Editing a minibinder against a DUF7793 domain-containing protein

The target is a DUF7793 domain-containing protein from Bacteroidota.

Target sequence: MQSYFENDFTQYMLVDNIVHIIYKKGVIIDLQASKRIVRDRLMFQEERAYPILCDIRQLRRVDKAARDYLALEGSLLVKALAFIIEPPVTDVMTRFYLMTNHPDIPTASFREISKALAFLSRFLSLGLGTILF

Starting binder sequence: DEERDEIIAEREEEYVEKFKELAGSGENEPFADLSDDQIEELARFFFSDFIDDVPDDIDDEEFQERLRRSLKIALALVAIILLLAALSR

Computed backbone of the complex, before any changes:
């Protein structure tokens, strides 16, 4: 399993069966960027579902078309999603996103990485538990 | 297409300026700790939602009504979110 990948927008890391996605400093995500981010995530995951830690603290902006695309295609192979935010701007953006898009998967936002990891750890065994049956 | 892009750019700057003006009024306590850059980023974020729903052939009067409504709603949502975040700390 590849443990690291990056493109112009994001870095991907697999750590303890959680996929970390870190948005690069100052990136502005339009529709084409969002398609690239999802494509590269799916290739990085090698068709396996994982809980995702999504660090958007350094993100500058995500436009409407990108948000819509991420809400639809961005949840494929995602067991649970935790956003790492920094108040006030990314906190507002994330809360608005969650209020308007109603994600199908367990999703929450956190200021502290440790709390995000604790949240995501609850979903590590759901897919693996199914396999053990 | 260049003409459409110029119109959208002008509308974005109008939205941002009015958002900043309303956020900077003395009655908006939740916005008091935000820098001008932070207020601007929020304005541009909500502009992308606003403009997506605006028809290309909208007349000026209806555009201004939608603009005022969008600003009112966006500022209220931001204020509520900021207040809830403060209370939950």
């Amino acid at each position: 399993m590849q443990s690291y990948f990056e493109n112009d927008f994001t870095q991907y890391m697999l750590v303890d069966n959680i996929v970390h996605i870190i948005y690069k400093k100052g990136v502005i995500i339009d529709l084409q960027a969002s398609k690239r981010i999802v494509r590269d995530r799916l290739m990085f995951q090698e068709e396996r579902a994982y809980p995702i830690l999504c660090d958007i603290r350094q993100l500058r902006r995500v436009d409407k078309a990108a948000r819509d695309y991420l809400a639809l295609e961005g949840s494929l192979l995602v067991k649970a999603l935790a956003f790492i935010i920094e108040p006030p701007v990314t906190d507002v953006m994330t809360r608005f996103y969650l209020m308007t898009n109603h994600p199908d998967i367990p999703t929450a936002s956190f200021r502290e990485i440790s709390k995000a990891l604790a949240f995501l750890s609850r979903f590590l065994s759901l897919g693996l538990g199914t396999i053990l049956f | 297409d260049e003409e459409r892009d110029e119109i959208i750019a002008e509308r974005e700057e109008e939205y941002v300026e009015k958002f900043k003006e309303l956020a900077g009024s003395g009655e908006n306590e939740p916005f008091a700790d935000l820098s001008d850059d932070q207020i601007e980023e929020l304005a541009r974020f909500f502009f992308s939602d606003f403009i997506d729903d605006v028809p290309d052939d909208i007349d000026d009067e209806e555009f201004q009504e939608r603009l005022r409504r969008s600003l009112k709603i966006a500022l209220a949502l931001v204020a509520i979110i900021l207040l809830l975040a403060a209370l939950s700390r």

All structures and binding effects here are model predictions, and none is an experimental finding.

Can S48D be regarded as beneficial for engagement of the target? Yes, it is predicted to be beneficial. In the binder's second helix, S48 lies against target D63 and hydrogen-bonds to the backbone of target K64. Aspartate keeps the D63 contact and trades the hydrogen bond for a salt bridge to target R61, which also switches partners from binder E41 to binder E12. An added negative charge beside this arginine probably explains the gain. The variant becomes the template, the best design so far, on which the next round builds.

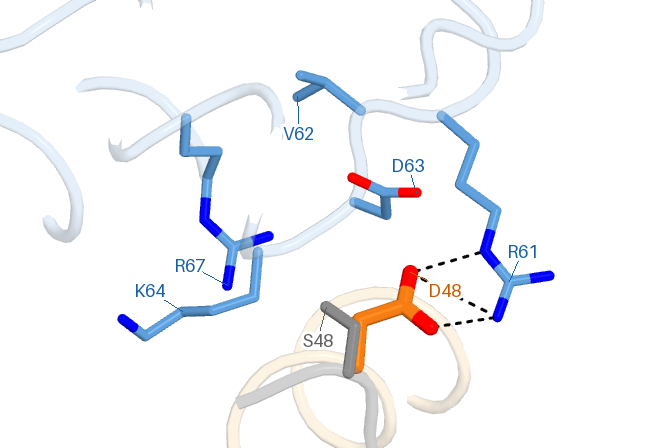
S48D beside target R61, D63 and K64, with the old side chain gray, the new one orange and target residues blue. These views use one predicted model apiece and draw its polar contacts as dashes; a bond that most other predictions lack is treated as absent in the text.

What does E12Y/Q38I/L77W do to the interaction with the target? It greatly loosens the predicted interaction, and the template stays. In the binder's third helix, W77 reaches beyond target F96 to M99 and T100. However, binder Y12 and D48 no longer pair with target R61, binder D37 loses its salt bridge to target R60, and binder I38 keeps target P88 but lets go of V89. Lost charge pairing or the bulk of tryptophan could be responsible.

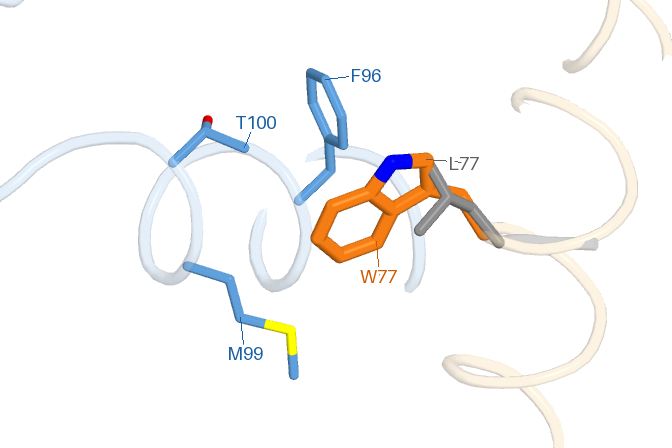
L77W with target F96, M99 and T100.

Relative to the template, is the F45Y/R89H variant a tighter or a looser binder? Neither; predicted affinity is about the same, so the edits are not kept. Tyrosine preserves the ring's contacts with target R67, M93 and F96 and adds a hydrogen bond to the M93 backbone, with no evident benefit. At the binder's tail, H89 only grazes target R111, as the arginine does.

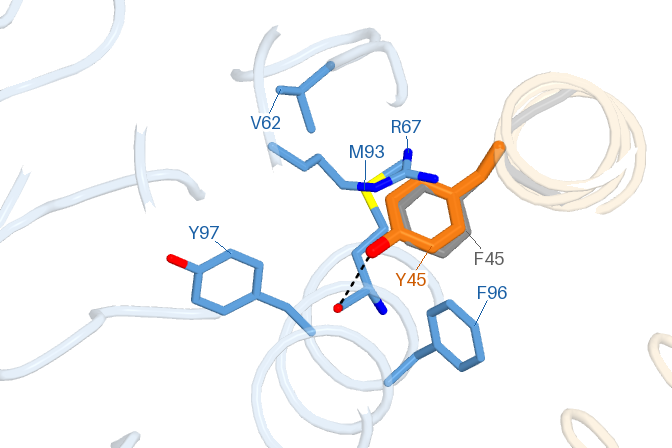
F45Y among target V62, R67, M93, F96 and Y97.

In the computational model, does D52G tighten or loosen the complex? Neither; the modelled complex is about as tight, and the template is unchanged. Glycine gives up the contact with target K64, while binder D49 gains a salt bridge to that lysine, which may compensate.

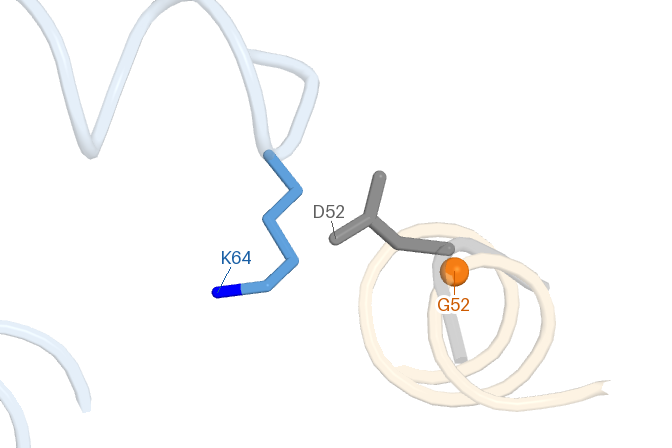
D52G near target K64.

Does L42V benefit engagement of the target? No, it is predicted to be detrimental and is dropped. Binder L42, in the second helix, spans target V89 and V92, whereas the shorter valine reaches only V89. This hydrophobic patch seems to need leucine's length, and valine is also less suited to a helix.

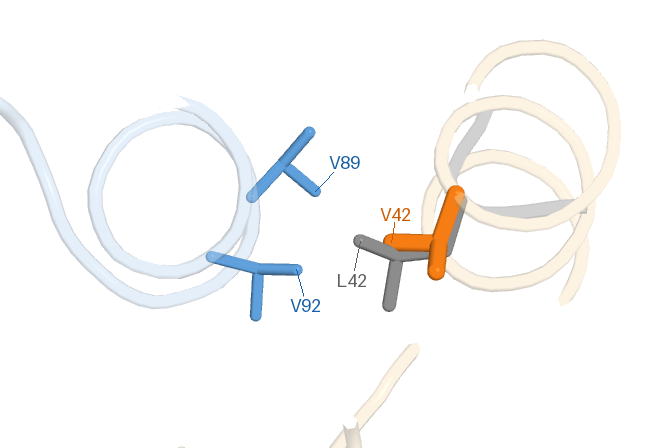
L42V with target V89 and V92.

How does E41I/S70A affect the interaction? It tightens the modelled interaction, and both edits enter the template. Binder E41 touches only target V89, while isoleucine also rests against target R60, plausibly suiting the hydrocarbon part of the arginine. Elsewhere, binder I81 gains target F96 and binder V78 loses target V92. Binder position 70 has no stable target contact either way, though alanine may steady the third helix, so the credit cannot be divided.

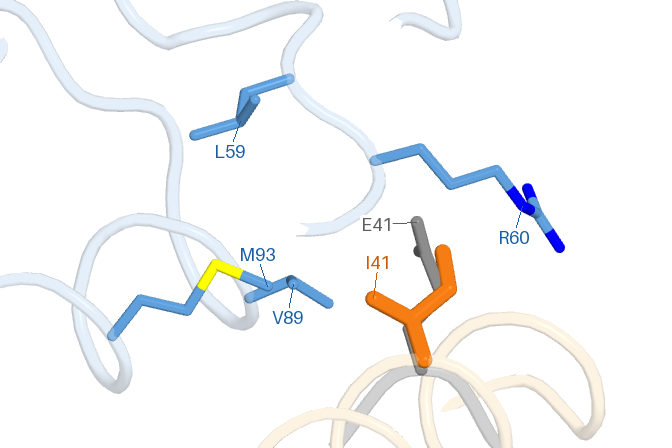
E41I with target L59, R60, V89 and M93.

Is the D37N/D49F variant a tighter or a looser binder than the template? Much looser, by prediction, and it is discarded. Both edits remove acids from the second helix. Binder N37 loses the salt bridge to target R60, and binder F49 touches target K64, R67 and F96 but cannot pair with the charge of R67. Binder E12 also parts from target R61. The added packing and a new bridge from binder D52 to target K64 apparently cannot make up for these losses.

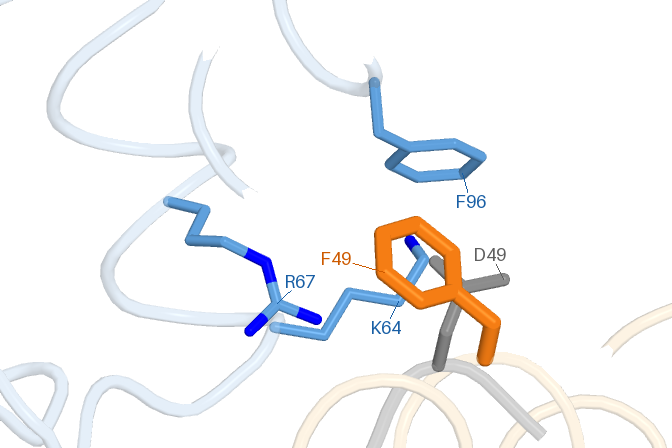
D49F with target K64, R67 and F96.

Does R44E/F46Y/L77M tighten or loosen the modelled complex? It loosens the complex in the model, so the template stands. Binder E44 replaces a like-charge encounter with target R61 by salt bridges to target R60 and R61, although binder D37 loses its own bridge to R60. Binder Y46 keeps target F96 but loses V92, and binder M77 stays on target F96. An attractive charge swap does not carry this combination, and the round does not show which edit costs most.

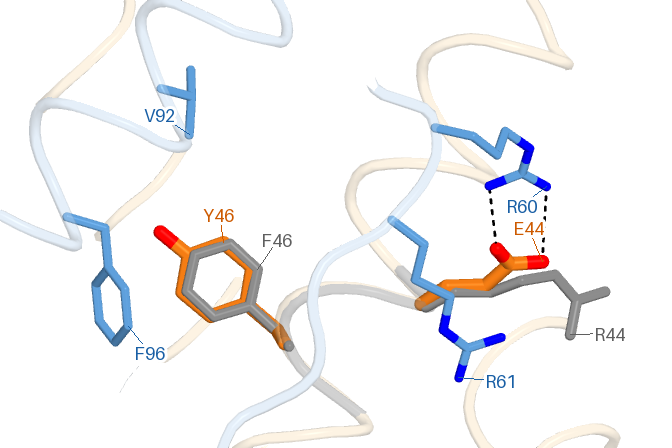
R44E and F46Y with target R60, R61, V92 and F96.

Can F45K/D48K be considered helpful for engaging the target? No, it is predicted to be highly detrimental and is rejected. The model cannot place this variant reliably, so its contacts are unknown. In the template, binder F45 nestles among target R67, M93 and F96, and binder D48 pairs with target R61. The lysines would remove that ring and put positive charge beside target arginines, a likely source of repulsion.

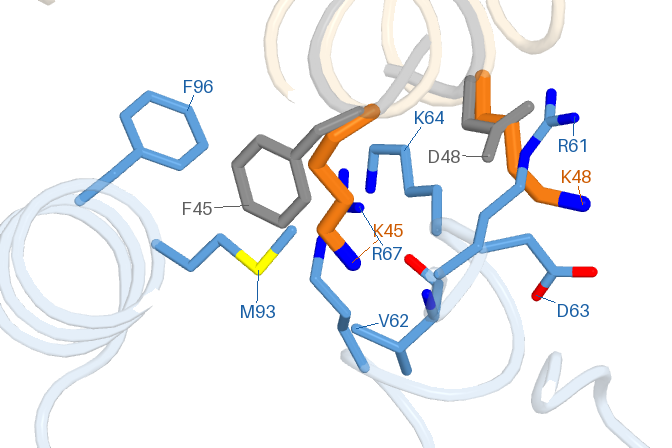
F45K and D48K laid onto the earlier design's pose, with target R61, R67, M93 and F96.

What happens to the interaction with F45H/L82M? It is predicted to loosen, and neither edit is kept. Binder H45 retains target R67 and M93, with a backbone hydrogen bond to R67, but loses target F96. Binder M82 contacts target P88 where leucine meets V92. The smaller, more polar ring and the shifted third-helix contact may each leave the hydrophobic patch less well covered.

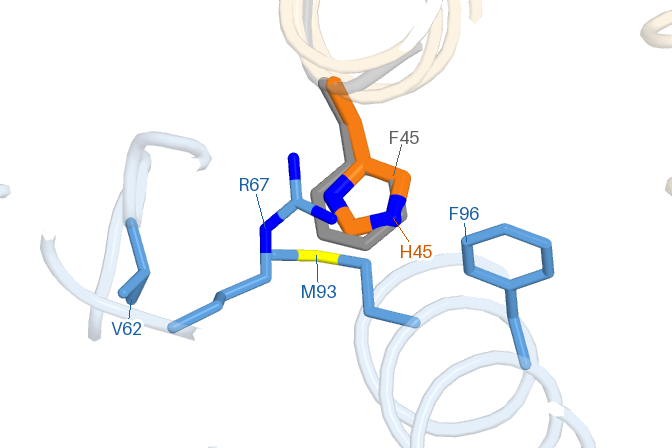
F45H with target V62, R67, M93 and F96.

Compared with the template, does I41E/D52E/A70S bind more tightly or more loosely? More loosely, the model predicts, so the template remains. Binder E41 touches target R60 and V89 and even forms a salt bridge with R60, but binder I81 loses target F96. Binder E52 still meets target K64, and binder S70 has no stable contact. This round undoes E41I/S70A and supports that pair's value, again without separating its members.

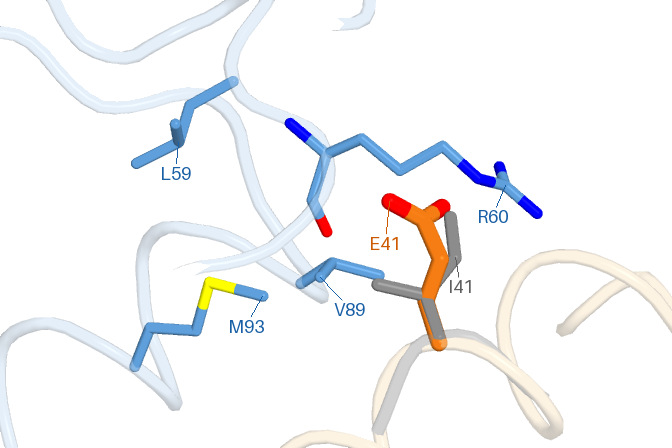
I41E with target L59, R60, V89 and M93.

In the model, is the complex tightened or loosened by L34K/I81V? It is predicted to loosen, and the edits are set aside. In a binder loop, K34 keeps leucine's contact with target P88. Binder I81 spans target V92, R95, F96 and M99, whereas valine falls short of F96 and M99. That lost reach is a plausible cause, though the lysine may contribute.

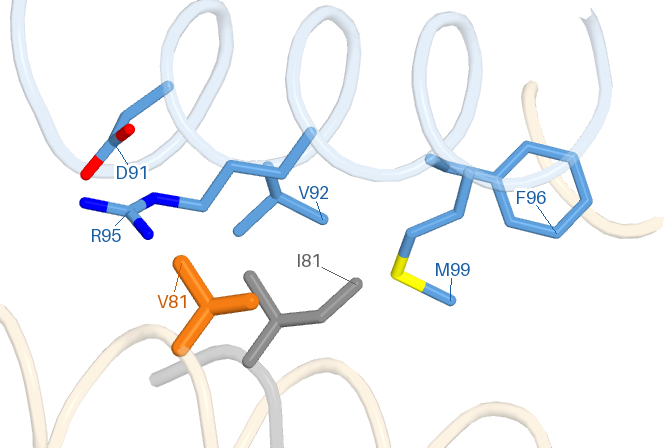
I81V with target V92, R95, F96 and M99.

Is D52G/L77I/S88E beneficial for engagement of the target? Yes, it is predicted to help, and all three edits join the template. Binder S88 only brushes target R95, while glutamate forms a salt bridge with it. Binder G52 largely releases target K64, which pairs with binder D53 instead, and binder I77 keeps the contact with target F96. D52G alone is neutral on an earlier template, so the R95 bridge is an appealing explanation, but no round isolates it.

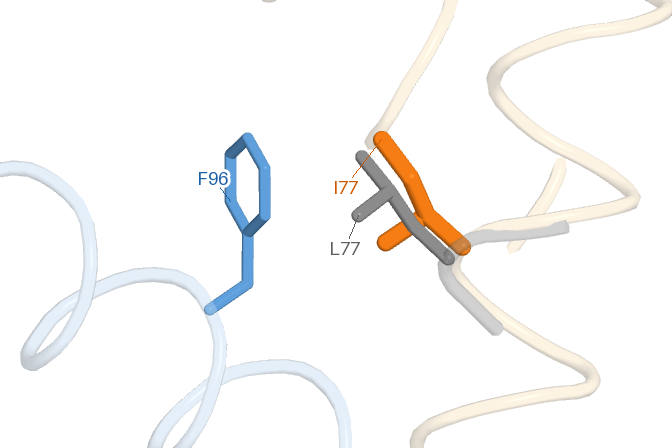
L77I beside target F96.

What does L34P/D49H do to the interaction? It loosens the computed interaction and is not adopted. Binder P34 still meets target P88. Binder H49 keeps target F96 but loses K64 and the salt bridge to R67, and binder D53 also separates from target K64. Together with the D49F round, this suggests that binder position 49 needs its acid, although both variants carry another edit.

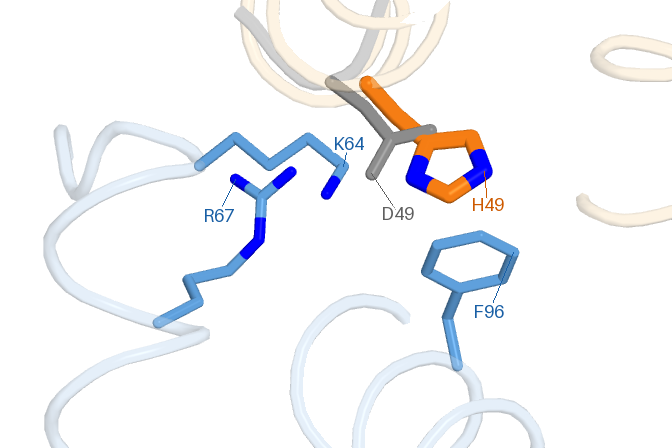
D49H with target K64, R67 and F96.

Against the template, is the F31L variant tighter or looser? Neither; its expected affinity is about equal, and F31 stays. Neither side chain at this binder loop position makes lasting contact with the target.

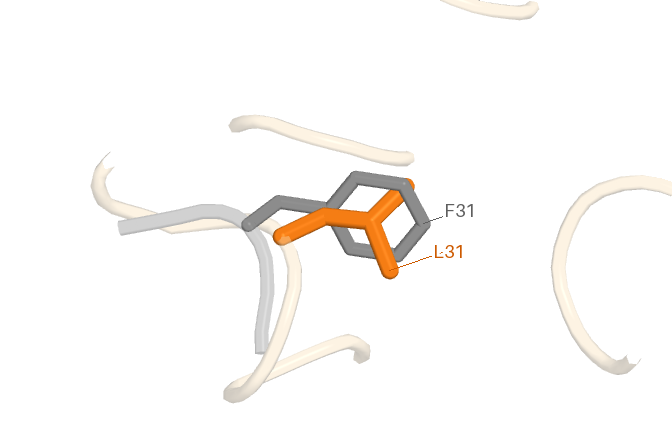
F31L, with no target residue close enough to be drawn.

Does S35T/R89Q tighten or loosen the computed complex? Neither; predicted binding is essentially unchanged, and the template is retained. Binder loop position 35 has no stable target partner before or after, and binder Q89 merely skims target R111, like the arginine it replaces.

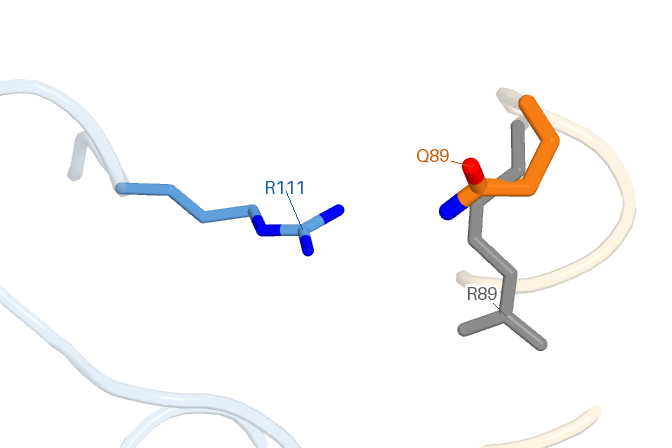
R89Q near target R111.

Can E6R/D36E/D53S be regarded as beneficial? No, it is predicted to be inconsequential and is not carried forward. Binder positions 6 and 36 do not engage the target in either form. Binder S53 loses the packing and salt bridge with target K64, which suggests that this pairing is dispensable.

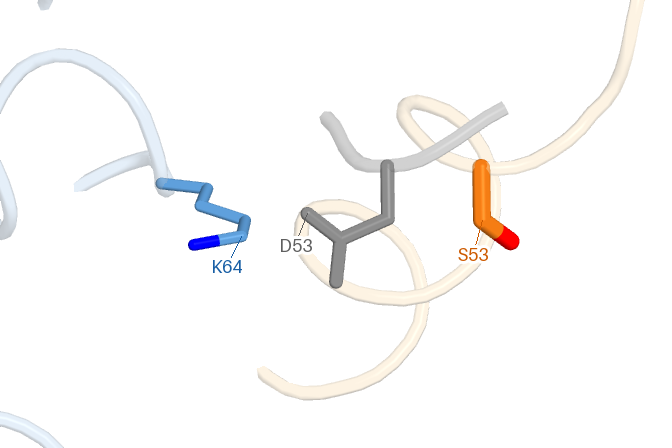
D53S near target K64.

How does I39L/D53S/R68K change the interaction? Not notably; the predicted interaction holds, and so does the template. Binder positions 39 and 68 have no lasting target contact before or after, while binder F46 regains target V92. Binder S53 again gives up target K64 at no apparent net cost.

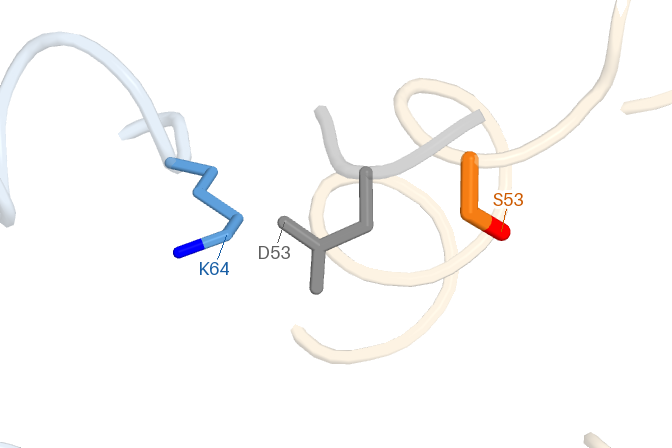
D53S and target K64.

The best design overall carries E41I/S48D/D52G/S70A/L77I/S88E. It is predicted to bind far better than the starting design, and its interface is modelled with confidence.

Final binder sequence: DEERDEIIAEREEEYVEKFKELAGSGENEPFADLSDDQIEILARFFFDDFIGDVPDDIDDEEFQERLRRALKIALAIVAIILLLAALER

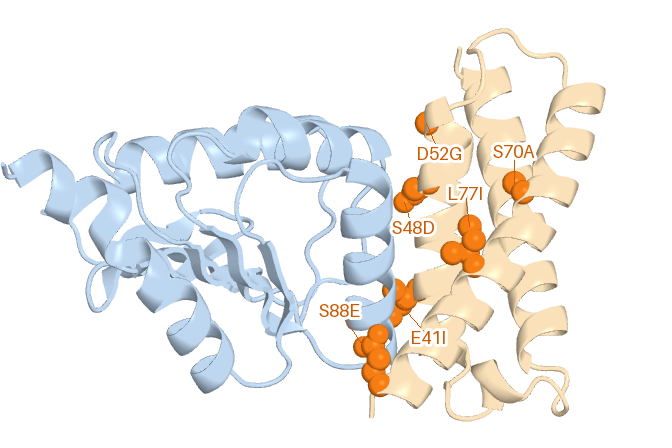
The whole final complex, with the target pale blue, the binder pale orange and side chains that differ from the start as orange spheres.

What does this target want from a binder? The predictions favor hydrophobic cover over target P88, V89, V92, M93, F96 and M99, supplied mainly by the binder's second and third helices. On the binder, that means phenylalanine or tyrosine at 45, leucine at 42 and probably isoleucine at 41 and 81, supported by L34, F46, I77 and L82. Around this core they favor acids facing the target's arginines: binder E12 and D48 at target R61, binder D37 at target R60, binder D49 at target R67 and binder E88 at target R95. Of these acids, only D48 is tested on its own.

The predictions disfavor shortening binder L42 and, on the evidence of combined edits, shortening I81, putting histidine or lysine at 45, making 48 positive or removing the acid at 49. Extra salt bridges do not always help, and pairing with target K64 appears optional. The edits tried at binder positions 6, 31, 35, 36, 39, 68 and 89 leave predicted binding about where it is.